A tryptophan, with its broad aromatic ring, sits on a helical stretch of a Sel1 repeat family protein from Immundisolibacter cernigliae, among small hydrophobic residues and scattered charges. That protein, or possibly one domain of it, was the target for a two-helix minibinder of 63 residues. Every structure and change in binding here came from computation, and none was measured.

Target: MEHLGQGVPQDYVQAVKWYRLAAEQGRAAAQRTLGFMYDKGQGVPQDYVQAVKWYRLAAEQGDAAAQNNLGTMYDYGRGVPQDYVQAHKWYSLAASQALTKSESHEQVVKNRDQAAARMTPAQIAEAKRLAREWTPKSEGLGQ

Starting binder: MTKKEAKKELLKLMFKPMQPAANKLLDIIDDPSVSEEDKDEAKDAIDAVIEGYEELVDYLRKN

Predicted structure:
């Protein structure tokens, strides 16, 4: 599904250069968009390991779209081993930040509930605990 | 036109004029004859352009 929070670059090759410069300065939104470009192979060859790297940097800063996208990477085992507990955790964090009634919030909740359908009650409780204990980082470079 | 489609079209309209400006700034950054100070200003300018566009994206996604 197309997400508004992913950006819509028209010249992907040049846009990767722009976004890399901003992402390397720690800008969460740029890190999310660069991660998306690796995820979809837009302007760079598709690379889920790189997508996870950039999504995680943005997600740890509290970028809701990156948190949802990182959740998807865990949900499907793309660039990381599949892990529904991590997927549910990141989807829950993303859902807590979006305005209710927005289309992006509805999709995040759907993703979370679909992951939960594949989990035990103990796994869901663990994911909820991890989300409650999570706090945003102040630095976007993993420092 | 749906609300989602209108937001998408707005983002395309805002992004299109950014491309030639951002590409000129990349040319400055990649030019070995340009001073490091001017390259740093070009990097700051690209950062500002990207941040402004991404703020619009985030606003439309949340609203």
């Amino acid at each position: 599904m197309e997400h508004l929070g992913q950006g819509v670059p028209q010249d992907y090759v040049q846009a990767v250069k722009w976004y890399r410069l901003a992402a390397e300065q720690g800008r969460a939104a740029a890190q999310r968009t660069l991660g998306f470009m690796y995820d979809k192979g837009q302007g760079v060859p598709q690379d889920y390991v790189q997508a996870v790297k950039w999504y995680r940097l943005a997600a740890e800063q509290g970028d809701a779209a990156a948190q949802n996208n990182l959740g998807t990477m865990y949900d499907y085992g793309r660039g990381v081993p599949q892990d529904y507990v991590q997927a549910h955790k990141w989807y829950s964090l993303a859902a807590s930040q979006a305005l209710t009634k927005s289309e992006s919030h509805e999709q995040v909740v759907k993703n979370r509930d679909q992951a939960a359908a594949r989990m035990t009650p103990a796994q869901i409780a663990e994911a909820k605990r991890l989300a409650r204990e999570w706090t945003p980082k102040s630095e976007g470079l993993g420092q | 036109m749906t609300k989602k489609e209108a937001k998408k079209e707005l983002l395309k309209l805002m992004f299109k004029p950014m491309q030639p400006a951002a590409n000129k700034l990349l040319d400055i950054i990649d030019d070995p004859s340009v001073s490091e100070e001017d390259k740093d200003e070009a990097k700051d300018a690209i950062d500002a352009v990207i941040e402004g566009y991404e703020e619009l994206v985030d606003y439309l996604r949340k609203n």

The starting binder was the first incumbent, the design to beat. It had no reliable pose on the target, so its residues had no known partners.

Trial 1 made three substitutions in the binder's second helix: D47→E, E54→N and K62→R. The binder carrying them was predicted to underperform the incumbent. It remained unsettled, leaving no contacts to explain why.

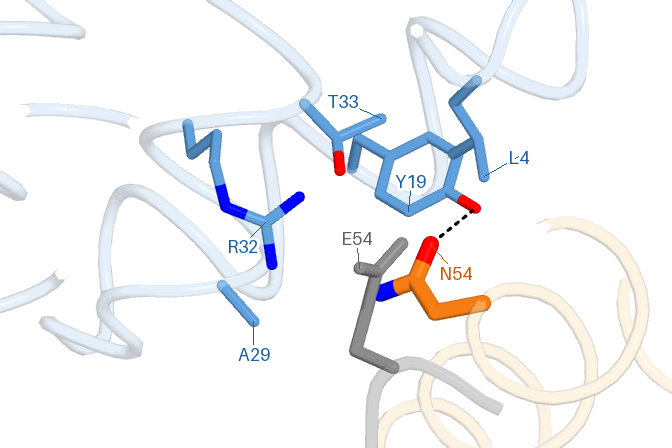
E54→N near target Y19, R32 and T33, with the old side chain gray, the new one orange and target residues blue. The close-ups each come from a single predicted structure, whose polar contacts are dashed; the text follows the consensus of the predictions, so the two can differ.

Trial 2 paired D31→N, in the loop between the helices, with K62→R. The change seemed to do nothing for predicted binding. N31 found no lasting partner and R62 only grazed target L99, probably too little to matter.

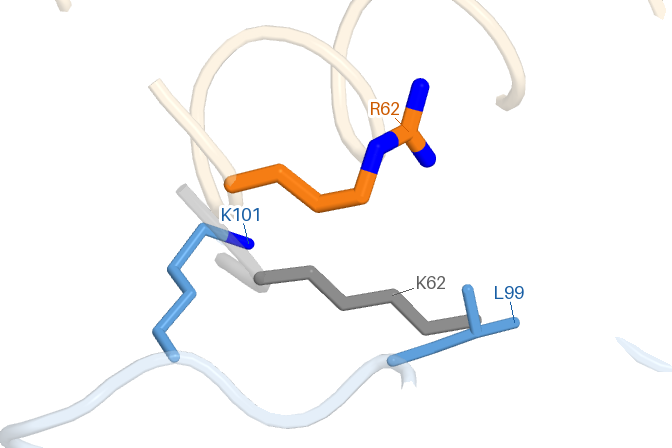
K62→R with target L99 and K101.

Trial 3 combined E54→N with K62→M, removing two charges from the second helix. The binder ended up binding worse in the prediction, still without a dependable pose. E54→N was now common to two setbacks, though it had not been tested alone.

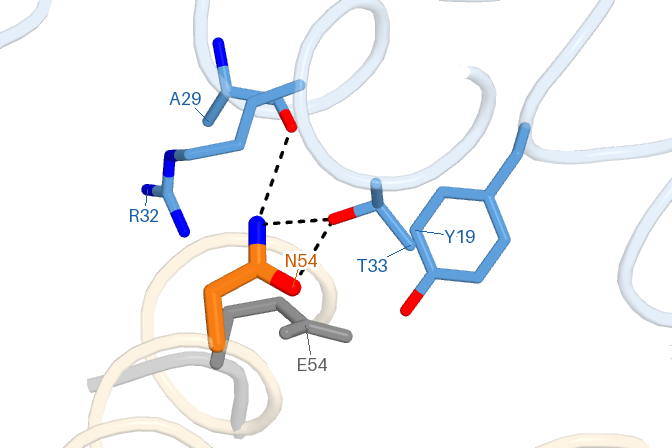
E54→N with target Y19, A29, R32 and T33, the old binder laid onto the new pose.

Trial 4 trimmed a side chain in each helix, with I29→V and R61→A. This binder was predicted to roughly match the incumbent. V29 held no steady contact and A61 merely brushed target S104.

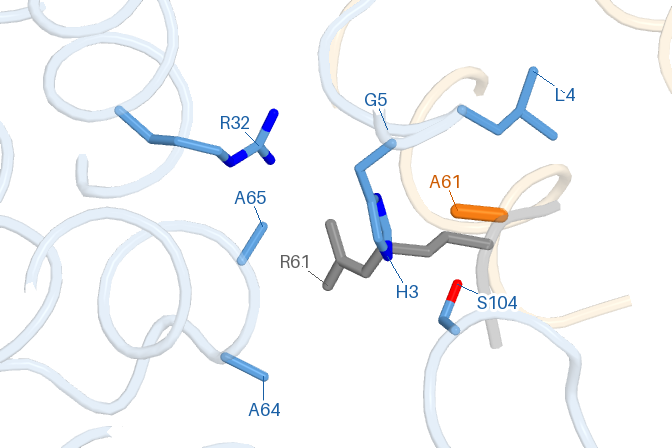
R61→A with target residues including H3, R32 and S104.

Trial 5 added hydrophobic bulk, with A22→I in the first helix and D58→W in the second. The change seemed to hurt predicted binding. Large side chains can bury more surface, but these produced no convincing pose.

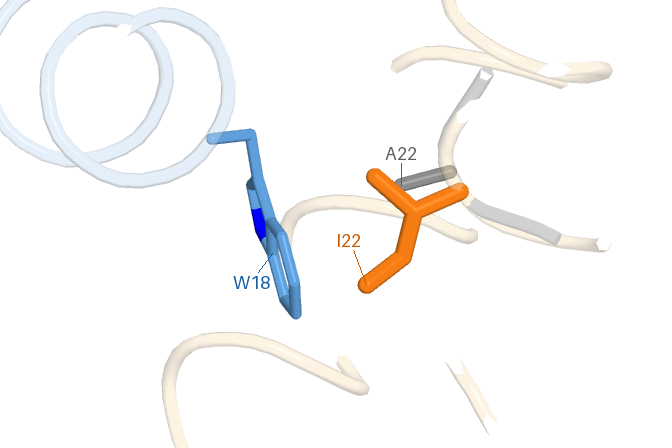
A22→I with target W18, the old binder laid onto the new pose.

Trial 6 went smaller, with D30→A at the end of the first helix and I50→V in the second. Here the binder ended up with weaker computed binding. With its pose unresolved, neither the lost charge nor the lost methyl group could be blamed.

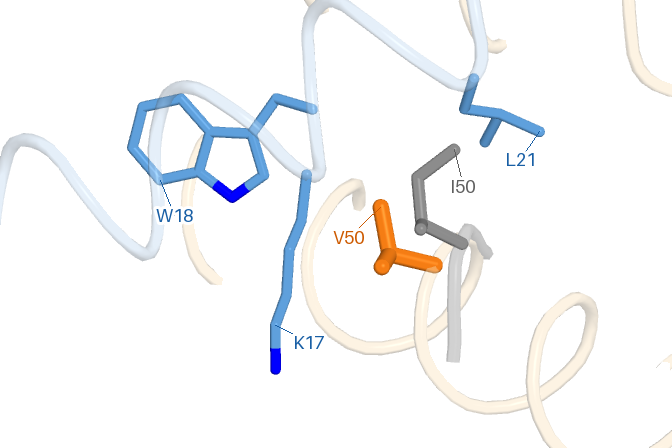
I50→V with target K17, W18 and L21, the old binder laid onto the new pose.

Trial 7 tried D30→W alongside N63→K at the binder's C-terminus. The result was predicted to underperform the incumbent, and neither new side chain could be placed reliably against the target.

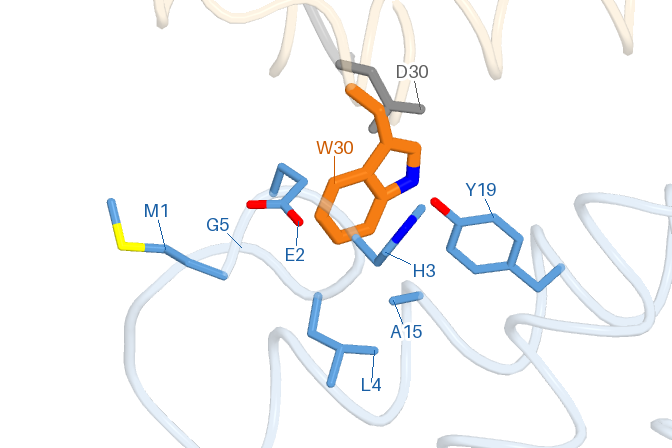
D30→W with target residues including H3, L4 and Y19, the old binder laid onto the new pose.

Trial 8 reversed a charge in the first helix with K4→E and put D58→P in the second. The change appeared to hurt modelled binding. Proline tends to break helices, which may have contributed, but there was no trustworthy pose to check.

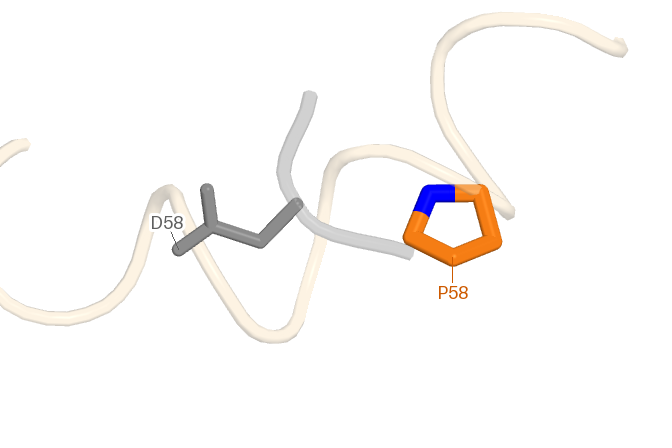
D58→P, the old binder laid onto the new pose, with no target residue close enough to draw.

Trial 9 tested K62→R alone. The binder was expected to bind about as well as before. Swapping one long, positive side chain for another left it without a settled position.

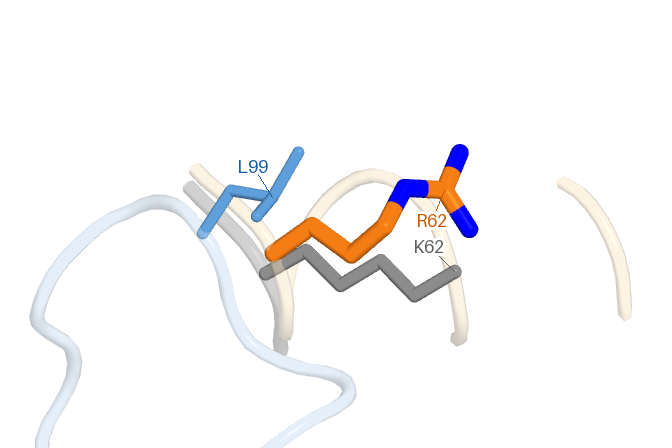
K62→R with target L99.

Trial 10 made the single substitution D30→S. This binder was predicted to fall short of the incumbent, and it too lacked a firm pose. Alanine, tryptophan and serine at this position had all appeared in poorer designs, hinting that the negative charge was useful.

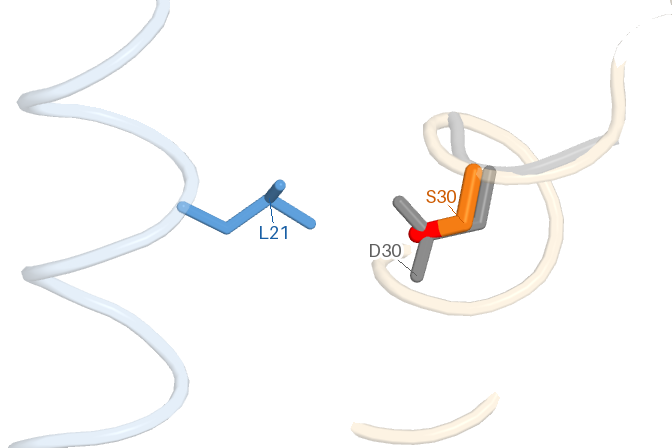
D30→S with target L21, the old binder laid onto the new pose.

Trial 11 removed two acids a turn apart in the second helix, with D47→G and E51→Q. The change seemed to help predicted binding enormously, and this design became the incumbent. The binder now had a defined pose, in which G47 made a backbone hydrogen bond to target R27 and Q51 rested against the same arginine. Glycine, having no side chain, may have let the helix approach more closely, while glutamine offered a neutral surface to lean on. The two arrived together, so the credit could not be divided.

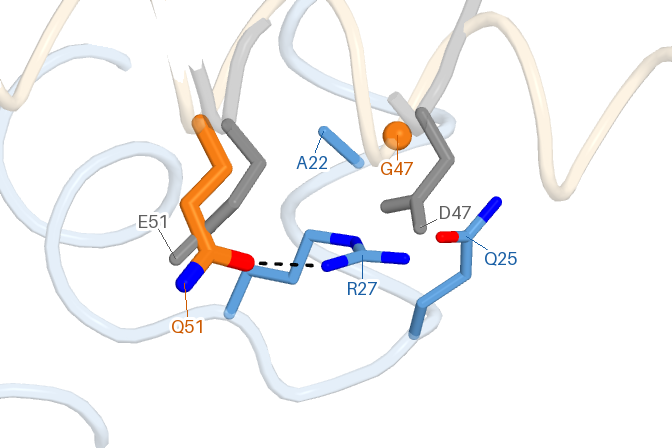
D47→G and E51→Q with target A22, Q25 and R27.

Trial 12 applied D44→S and E54→N to that design. Binder D44 only skimmed target Q25 and R27. E54 was much busier, hydrogen-bonding to target Y19 and T33, packing against Y19 and A29, and forming a salt bridge with R32. The binder ended up binding far worse in the prediction. S44 kept the same faint contacts, but N54 retained only the Y19 hydrogen bond and the A29 packing. Asparagine is shorter than glutamate and uncharged, so losing T33 and R32 was the likeliest cause.

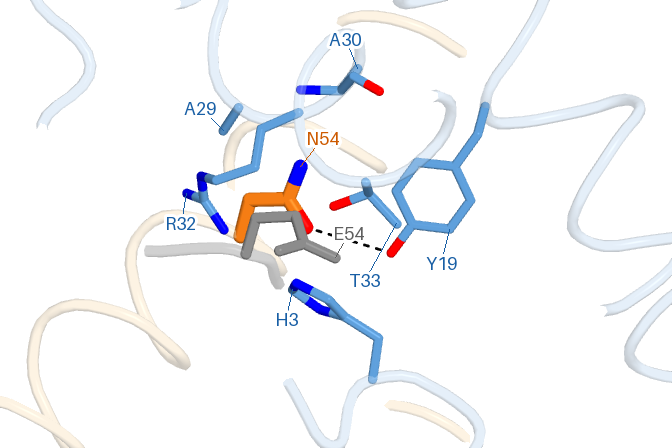
E54→N with target residues including Y19, A29, R32 and T33.

Trial 13 introduced D44→R and K62→R. Binder D44 lay at the fringe of target Q25 and R27, and K62 had no steady partner. The binder with both arginines was predicted to outbind the incumbent and replaced it. The contacts did not explain the gain. R44 touched the same pair just as lightly, R62 grazed target L99, and binder D58 even came near the like charge of target D63.

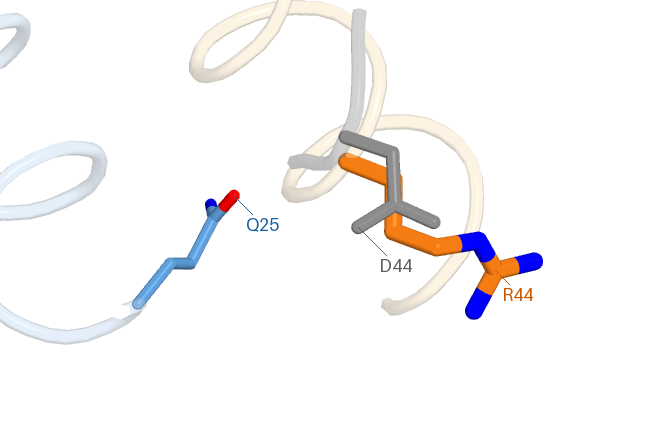
D44→R with target Q25.

Trial 14 changed the first helix with Q19→K, I29→V and D30→E. Binder Q19 lay against target W18, I29 brushed target L21, and D30 had no consistent contact. The change seemed to help computed binding, and all three were carried forward. K19 kept the packing on W18 and added a salt bridge to target D11, a job suited to lysine's long hydrocarbon stem and charged tip. E30, one carbon longer than aspartate, reached target K17 for another salt bridge. V29 had no steady contact, and binder D58 no longer sat near target D63. The two new charge pairs plausibly drove the gain, though neither was isolated.

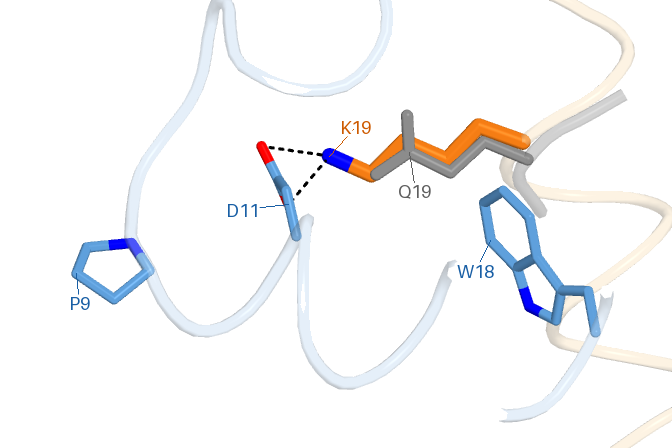
Q19→K with target P9, D11 and W18.

Trial 15 reversed two charges, with K8→D and E54→R. Binder K8 barely reached target E2, while E54 held its network with target Y19, A29, R32 and T33. This binder ended up with far weaker predicted binding. D8 had no steady partner. R54 still packed against Y19 and A29, but it lost the hydrogen bonds and set a positive charge beside R32, and binder V57 lost its packing on target H3. Like the asparagine result, this suggested that the pocket favored a long, acidic side chain.

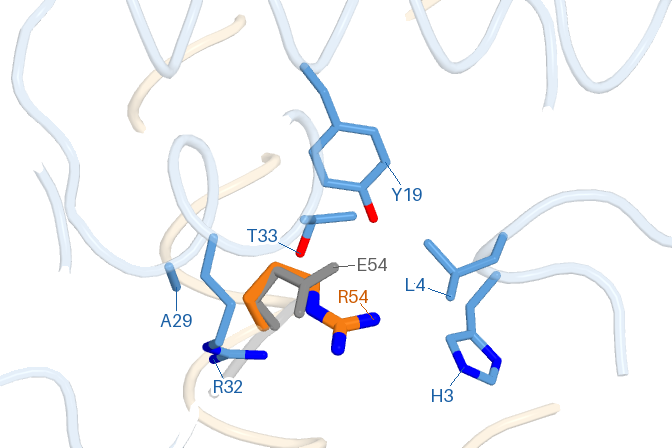
E54→R with target residues including H3, Y19, R32 and T33.

Trial 16 made one substitution in the second helix, A48→E, where the alanine only just touched target R27. The binder with E48 was predicted to outbind the incumbent and took its place. The glutamate formed a salt bridge with R27, the probable source of the gain. Meanwhile binder Q51 stopped packing against that arginine, and binder K12 came to rest on target Q6.

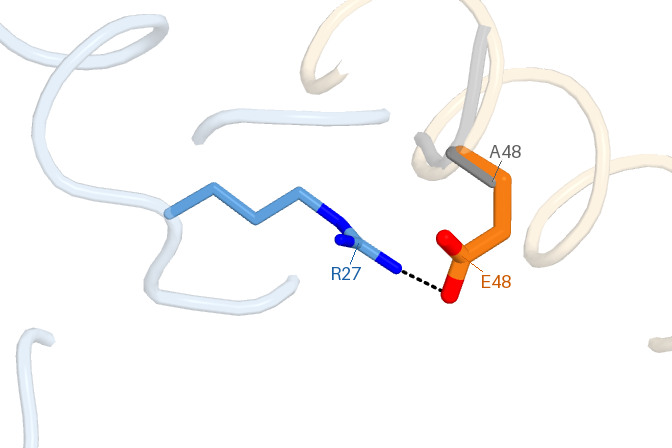
A48→E with target R27.

That design was the best overall, with a confidently modelled interface and far better predicted binding than the start. It carried Q19→K, I29→V, D30→E, D44→R, D47→G, A48→E, E51→Q and K62→R.

Final binder: MTKKEAKKELLKLMFKPMKPAANKLLDIVEDPSVSEEDKDEAKRAIGEVIQGYEELVDYLRRN

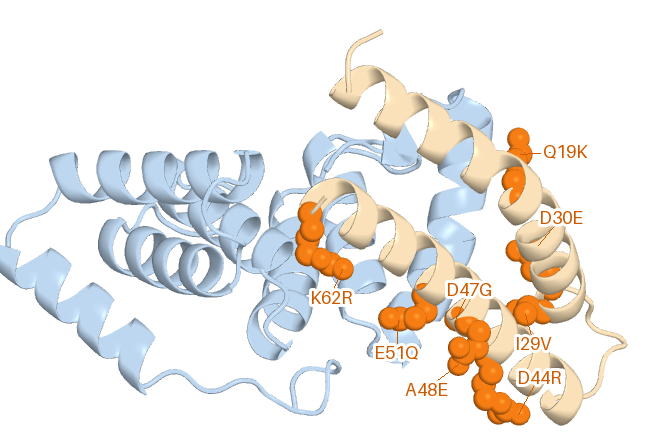
The whole final complex, with the target pale blue, the binder pale orange and side chains that differ from the start as orange spheres.

For this target, the predictions favored a mostly hydrophobic core ringed by matched charges. Target W18 was the hub, covered by binder F15, M18, K19, A22, N23, I46 and I50, with N23 also hydrogen-bonding to it. Binder V29, K43 and I46 packed against target L21, while Y53 and V57 met target H3. Many of these positions were never varied, so the case for them rested on the modelled structure.

Around that core, the favored binder had a lysine at 19 for target D11, glutamates at 30 and 48 for target K17 and R27, and an aspartate at 58 for target R32. Placement seemed to matter near R27: the acid helped at 48, whereas the large gain came with glycine at 47 and glutamine at 51 replacing acids. Arginines at 44 and 62 were favored as a pair, for no visible reason.

Above all, the predictions favored keeping glutamate at 54, which in the final model linked target H3, Y19, A29, R32 and T33. They argued against shortening and neutralizing it or making it positive, and, more tentatively, against dropping the acid at 30 or putting tryptophan or proline at 58.